The target is a Group-specific protein from Bacillus, possibly one domain of it: MAVYFVSYKLFKTPNYYNALHETLQSYEAWMYHQDTTLLLYTKESSKEIYNKLKPCIDDEDSLLIFRVRNDKEGWLAPESWEWINSAFDTKL

The starting nanobody, numbered sequentially along the chain: QVQLQESGGGLVQAGGSLRLSCAASGGISSFNALAWFRQAPGKAREFAAGIFVISGTTDYEDSVKGRFTISRDNAKNTMYLQMNSLKPEDTAVYYCAAIFKGYFIKGEWDKLVDYWGKGTQVTVSS

This is the structural model for those sequences.
């Protein structure tokens, strides 16, 4: 299992991106941070994630995927930290 | 203040159908997800079906997949559960549930619930 940081910028109206959100929400665990970033918890590689998400966006949009390691800091609600720590401990 | 009110429960013969409704005061657009749970006599409350409000993506417990359909109508602030091909083992109190949390863990729908409805009885006679 790995944790991925996923960020996107979408230029069309929200209704254009139903497939994007369906695909993101099909993952076994995820956590949104703001409107356009999330963490994914998956066995998939960044290439496999990209291949699933890229068809769901327009050519003018942007999509960025990083695998992240357990070296983090931030100011978040306690339940967000519980999710994050559980993901890195593979307890999700 | 969020209040959830179920309706549509009752007595039905095996093989019959029922449609449950869950009305949410204050609207459903603020939730990330909505779900139906059920509690059979002497058993723990278990997940039956869930829906993500924005995407409309659904998830079902294996025992109801293909027979139950969850849906929502954002304009009416209402979630539905269409139950077809009902079996005596579907007899339970059915609860609607609402989730504000911005995260998801598959298989842990019960741990995500923020608000529970009061429940509606469904009884399936043989």
């Amino acid at each position: 299992m790995a944790v991925y940081f996923v960020s996107y910028k979408l230029f069309k109206t929200p209704n254009y991106y139903n497939a994007l959100h369906e695909t993101l929400q099909s993952y076994e665990a995820w956590m949104y941070h703001q409107d356009t970033t999330l963490l994914l918890y998956t066995k998939e590689s960044s290439k496999e994630i990209y291949n699933k998400l890229k068809p769901c966006i327009d050519d003018e949009d942007s999509l960025l995927i990083f695998r992240v390691r357990n070296d983090k800091e931030g100011w978040l609600a306690p339940e967000s930290w519980e999710w994050i720590n559980s993901a890195f401990d593979t307890k999700l | 203040q969020v209040q959830l009110q179920e309706s549509g429960g009752g007595l039905v013969q095996a093989g019959g159908s029922l449609r449950l409704s869950c009305a949410a005061s204050g609207g459903i657009s603020s939730f990330n997800a909505l779900a139906w749970f059920r509690q059979a006599p002497g058993k723990a409350r278990e997940f039956a079906a869930g829906i993500f409000v924005i995407s409309g993506t659904t998830d079902y417990e294996d025992s109801v997949k293909g027979r139950f359909t969850i849906s929502r109508d954002n304009a009416k602030n209402t979630m539905y559960l269409q139950m077809n091909s009902l079996k005596p083992e579907d007899t339970a109190v059915y609860y609607c549930a609402a989730i504000f949390k911005g995260y998801f863990i598959k298989g842990e729908w019960d741990k995500l619930v923020d608000y529970w409805g009061k429940g509606t009885q469904v009884t399936v006679s043989s």

All structures and changes in binding described here are computer predictions, not laboratory measurements.

The first step changes the binder's Phe104 to Tyr and Lys106 to Gln, both in CDR3. Modelling suggests much poorer binding, so the starting design remains the baseline. The original residues lie against the target's Trp30 and Glu28, respectively, and pair with them backbone to backbone. The variant has no reliable pose. Removing a positive charge beside the target's Glu28 may hurt, but the two changes cannot be separated here.

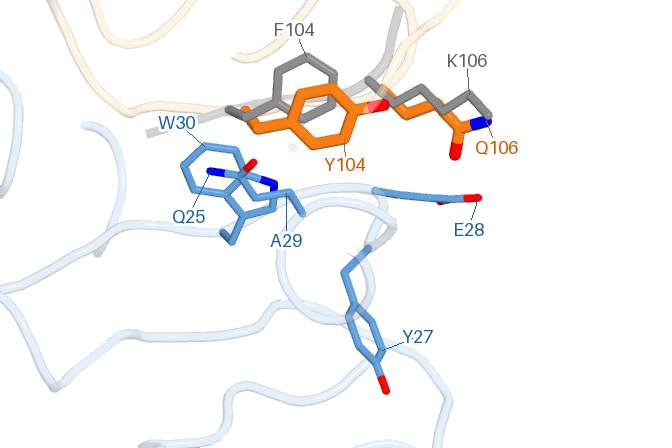
Phe104 to Tyr and Lys106 to Gln, laid onto the earlier pose near the target's Glu28 and Trp30, with old side chains gray, new ones orange and target residues blue. Here and below, any dashes link polar atoms that lie close in one sampled model; only those that persist from model to model count as bonds in the text.

With Thr57 to Ile in CDR2, plus Ile105 to Phe and Lys106 to Arg, the binder is expected to bind less avidly than the baseline, which stands. Thr57 only grazes the target, whereas Ile105 nestles against the target's Trp83 and Leu92. The variant's placement is uncertain. Arginine keeps the charge, so size or shape may be the problem.

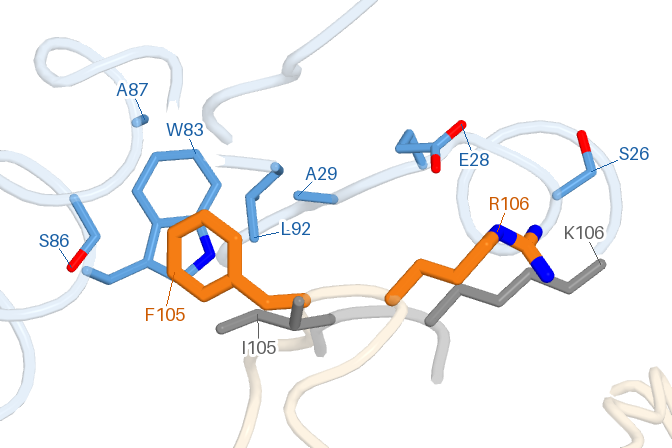
Ile105 to Phe and Lys106 to Arg, with the target's Glu28, Trp83 and Leu92.

The predicted effect of Ser55 to Ile with Phe104 to Leu is strongly negative, and neither is kept. Ser55, in CDR2, sits against the target's His21 and Glu22 and hydrogen-bonds to its Gln25. Isoleucine lacks the hydroxyl, and leucine offers the target's Trp30 no ring. Either loss could explain why no convincing pose emerges.

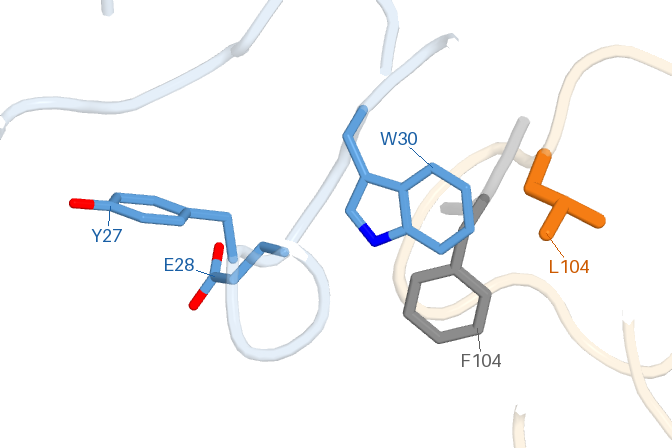
Phe104 to Leu, laid onto the earlier pose beside the target's Tyr27, Glu28 and Trp30.

The variant with Tyr103 to Arg and Phe104 to Leu is computed to bind far more weakly and is dropped. Tyr103 rests on the target's Met31, Glu79 and Trp83. Arginine could in principle pair with that glutamate, but the model finds no dependable arrangement, perhaps because both neighboring rings are gone.

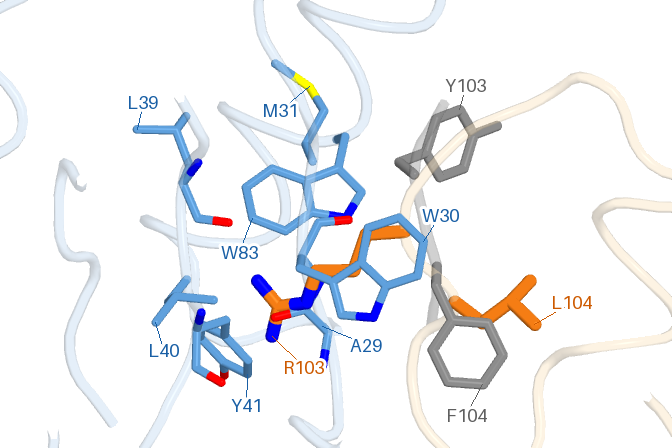
Tyr103 to Arg and Phe104 to Leu, laid onto the earlier pose near the target's Trp30, Met31 and Trp83.

With Tyr103 to Phe and Phe104 to Tyr in place, the binder is predicted to bind better, and this becomes the baseline. Phe103 keeps the same partners without a hydroxyl. Tyr104 retains the packing and backbone pairing with the target's Trp30, reaches its Glu28, and makes a backbone hydrogen bond to its Trp83. Neither change can claim the gain alone. Since Tyr104 is tolerated here, Lys106 to Gln becomes the likelier culprit in the first step.

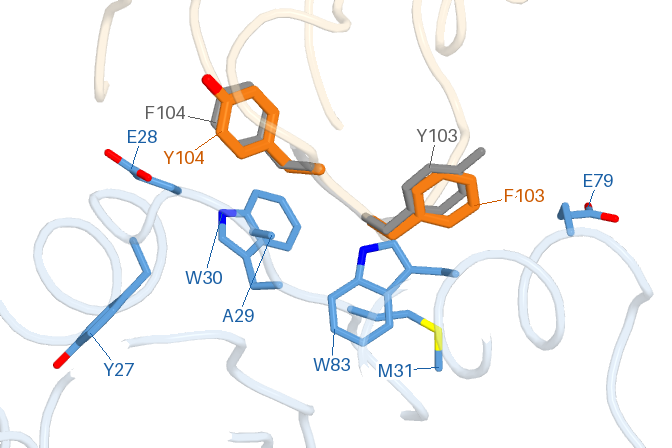
Tyr103 to Phe and Phe104 to Tyr, with the target's Glu28, Trp30, Met31, Glu79 and Trp83.

Modelling Gly102 to Asn suggests better binding, and the change is carried forward. The glycine pairs with the target's Tyr32 through the backbone alone. Asparagine preserves that pairing and adds a side-chain hydrogen bond to the same residue's backbone. A short amide probably suits the polar groups exposed along this strand.

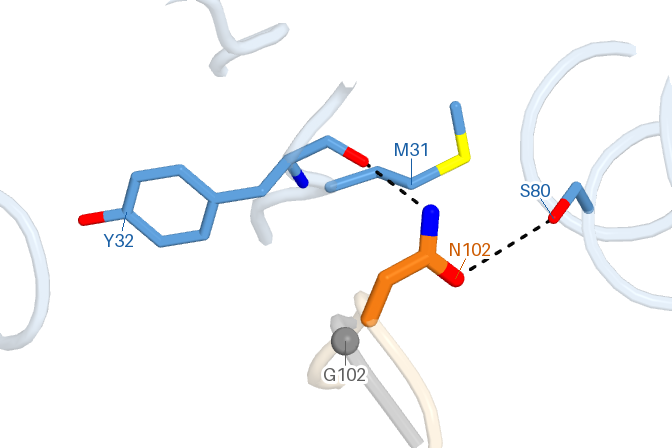
Gly102 to Asn, with the target's Met31, Tyr32 and Ser80.

The binder with Lys101 to Tyr is expected to bind far less avidly, so the lysine stays. It makes only glancing contact with the target's Glu79, yet the variant cannot be placed with confidence. So light a contact hardly explains the loss, though charge attraction can act without close packing, and a ring may disturb CDR3.

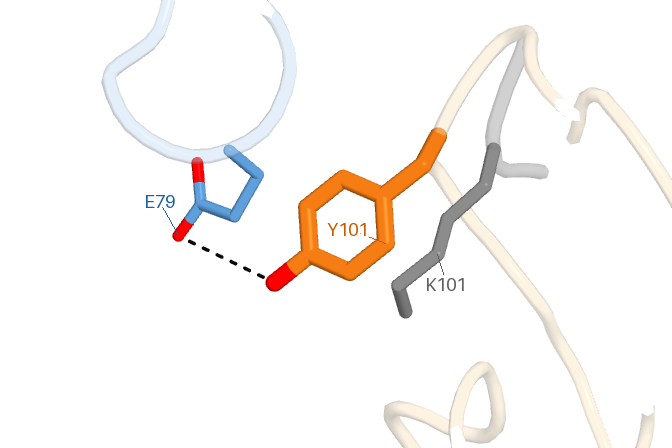
Lys101 to Tyr, with the target's Glu79.

The predicted effect of Thr57 to Tyr is about neutral, and the baseline is unchanged. Threonine just brushes the target's Glu22, while tyrosine spreads across its Glu22, Gln25 and Ser26. Covering more of this polar helix surface apparently earns little by itself.

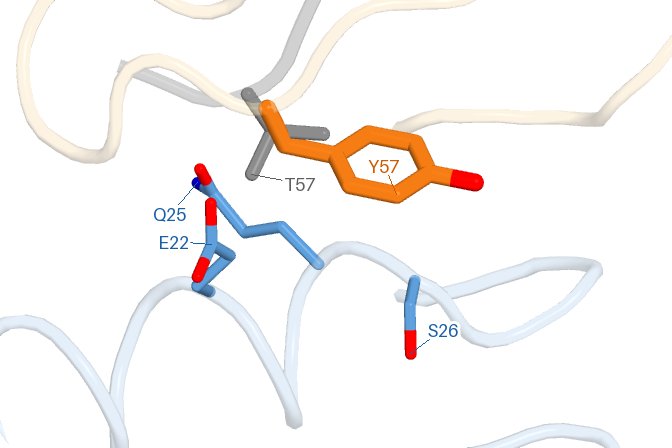
Thr57 to Tyr, with the target's Glu22, Gln25 and Ser26.

The Tyr104 to Lys variant is computed to bind much more weakly and is set aside. The tyrosine lies against the target's Glu28 and Trp30, while the lysine variant has no trustworthy pose. This single change suggests that the position needs a ring against the tryptophan, and that a charge complementary to the glutamate is no substitute.

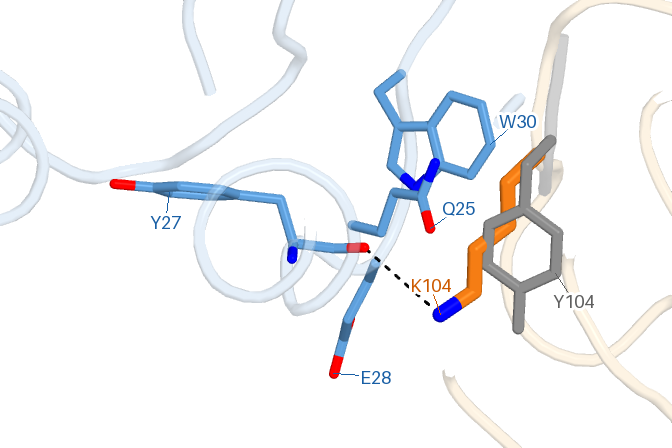
Tyr104 to Lys, with the target's Gln25, Tyr27, Glu28 and Trp30.

With Phe52 to Leu in CDR2 and Tyr104 to Phe, the binder is predicted to bind better, and both enter the baseline. Leucine touches the target's Gln25 and Trp30, as phenylalanine did. The restored Phe104 keeps its hold on the target's Trp30 but leaves its Glu28. The binder's Ser55 also gains a backbone hydrogen bond to the target's Gln25. CDR2 may be settling more snugly, though neither change is isolated.

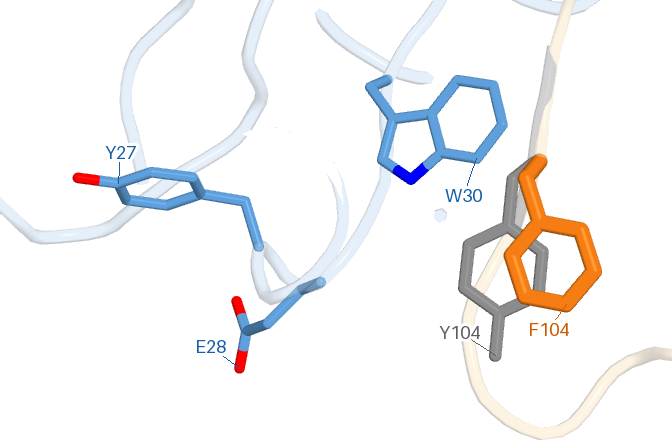
Tyr104 to Phe, with the target's Tyr27, Glu28 and Trp30.

Modelling Thr57 to Asn, Phe100 to Thr and Glu108 to Leu together suggests better binding, and all three are adopted. Asn57 turns a marginal touch on the target's Glu22 into packing and a hydrogen bond to its backbone. Positions 100 and 108 in CDR3 have no persistent target contact before or after. The new bond is the visible explanation, but loop shape or the removal of a negative charge could also contribute.

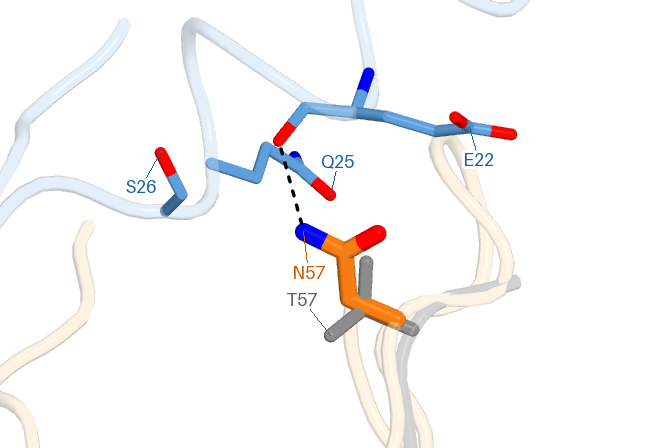
Thr57 to Asn, with the target's Glu22, Gln25 and Ser26.

The binder with Asn57 to His and Phe104 to Ala is expected to bind far less avidly and is discarded. It has no well-defined pose. Histidine may not reproduce the bond to the target's Glu22, but position 57 has accepted tyrosine. Suspicion therefore falls mainly on stripping the ring from beside the target's Trp30.

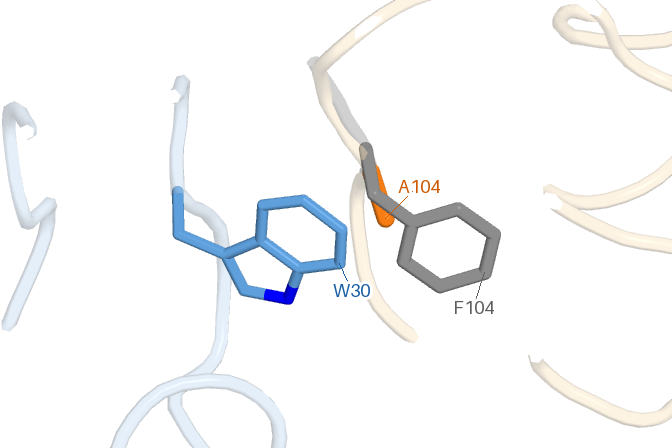
Phe104 to Ala, with the target's Trp30.

The predicted effect of Leu52 to Met with Ile54 to Phe is negative, so the baseline holds. Methionine keeps contact with the target's Trp30 but loses its Gln25. Phe54 meets the target's His21, as isoleucine did. Farther away, the binder's Lys101, which in the baseline now lies against the target's Glu79, loses that packing. The altered CDR2 may shift how the whole binder sits.

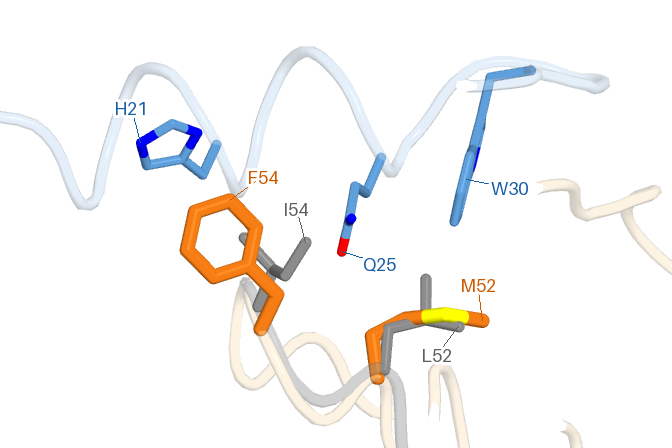
Leu52 to Met and Ile54 to Phe, with the target's His21, Gln25 and Trp30.

The variant with Asn102 to Asp and Phe103 to Lys is computed to bind far more weakly and goes no further. In the baseline, Asn102 hydrogen-bonds to the target's Ser80 as well as its Tyr32. Aspartate cannot donate a side-chain hydrogen bond and brings negative charge near the target's Glu79, while lysine removes the ring from its Met31 and Trp83. Either could account for the unresolved pose.

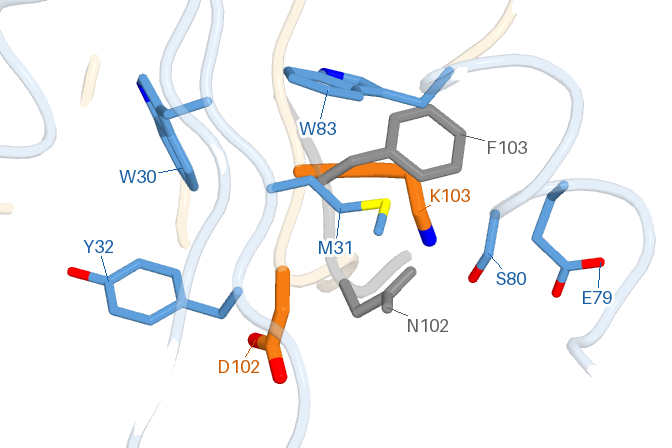
Asn102 to Asp and Phe103 to Lys, with the target's Met31, Tyr32, Glu79, Ser80 and Trp83.

With Phe103 to Lys and Phe104 to Val in place, the binder is predicted to bind much worse, and both phenylalanines stay. Their rings cover the target's Trp30, Met31 and Trp83, and the variant finds no credible fit. Valine favors strands, but that apparently cannot make up for the packing the two rings supply.

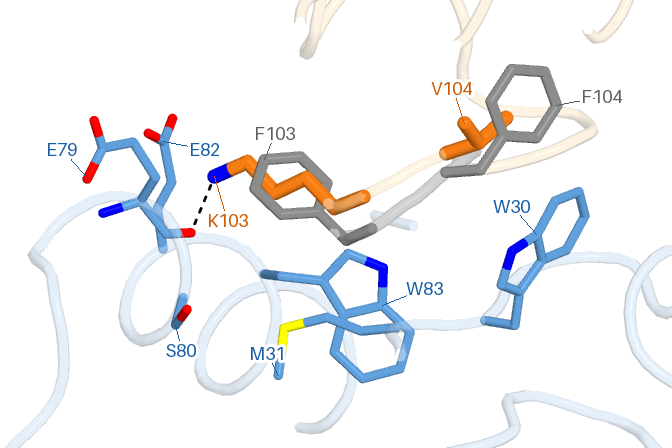
Phe103 to Lys and Phe104 to Val, with the target's Trp30, Met31, Glu79 and Trp83.

Modelling Leu52 to Phe, Val53 to Trp and Leu108 to Lys suggests essentially unchanged binding, and the baseline is retained. Phe52 contacts the target's Trp30 but no longer its Gln25. Position 53 makes no lasting contact with either side chain, and Lys108 merely skims the target's Lys91 and Leu92. These positions seem tolerant, although opposing effects could cancel.

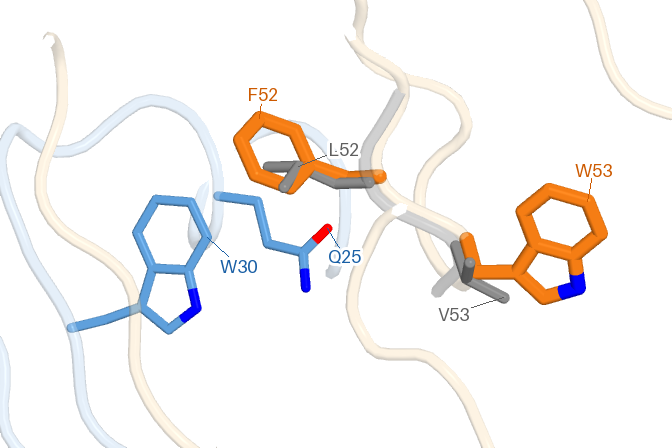
Leu52 to Phe and Val53 to Trp, with the target's Gln25 and Trp30.

The binder with Asn57 to Arg, Lys101 to Asn and Ile105 to Tyr is expected to bind far less avidly and is not kept. Arg57 trades the target's Glu22 for hydrogen bonds to the backbone of its Gln25 and Tyr27. Asn101 gives up the salt bridge that the baseline's lysine makes with the target's Glu79. Tyr105 keeps the target's Leu92 but loses its Ala29 and Trp83.

The binder's Phe104 gains a backbone hydrogen bond to the target's Trp83, but the losses spread. Ser55 leaves the target's His21, and Asn102 and Lys106 lose side-chain bonds to the backbone of the target's Tyr32 and Ser26, respectively. No single change can be blamed.

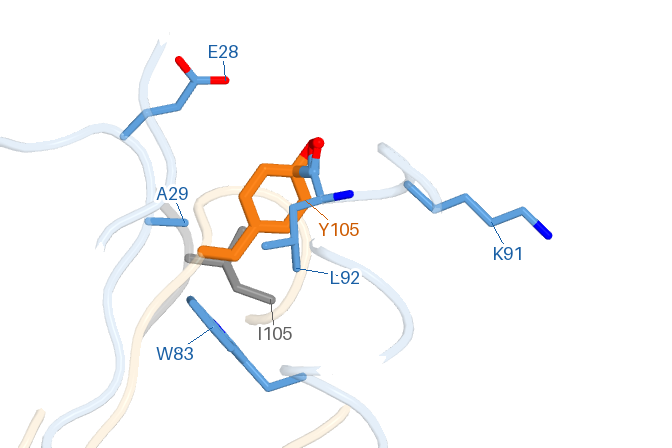
Ile105 to Tyr, with the target's Ala29, Trp83 and Leu92.

The best design carries Phe52 to Leu, Thr57 to Asn, Phe100 to Thr, Gly102 to Asn, Tyr103 to Phe and Glu108 to Leu. It has a confidently modelled interface and is predicted to bind far better than the start: QVQLQESGGGLVQAGGSLRLSCAASGGISSFNALAWFRQAPGKAREFAAGILVISGNTDYEDSVKGRFTISRDNAKNTMYLQMNSLKPEDTAVYYCAAITKNFFIKGLWDKLVDYWGKGTQVTVSS

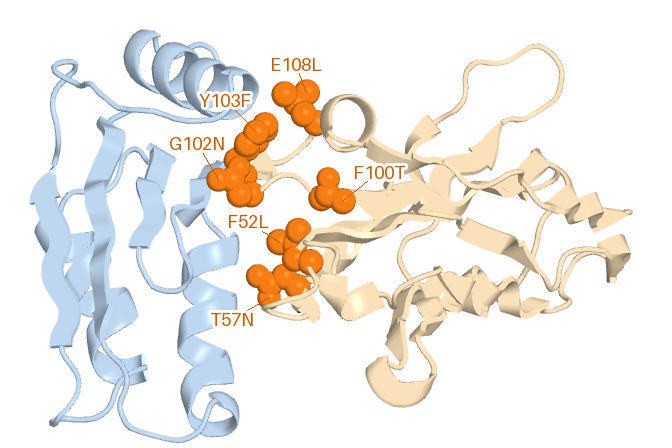
The whole final complex, with the target pale blue, the binder pale orange and side chains that differ from the start as orange spheres.

The predictions favor a CDR3 that runs alongside the target's strand, with binder positions 102, 104 and 106 pairing through the backbone with the target's Tyr32, Trp30 and Glu28. They favor aromatic rings at 103, over the target's Met31 and Trp83, and at 104, against its Trp30. Isoleucine suits 105, by the target's Ala29, Trp83 and Leu92. Lysines at 101 and 106 complement the target's Glu79 and Glu28, and asparagine at 102 adds hydrogen bonds.

In CDR2, the favored design has leucine at 52 against the target's Gln25 and Trp30, and isoleucine at 54 against its His21. Small polar residues at 55 and 57 hydrogen-bond to the target's Gln25 and Glu22.

The clearest things to avoid are losing the ring at 104 and replacing Lys101. Charged residues at 103, rings at 105 and replacements for Ser55 or Lys106 also look unfavorable, though each was tested only alongside other changes.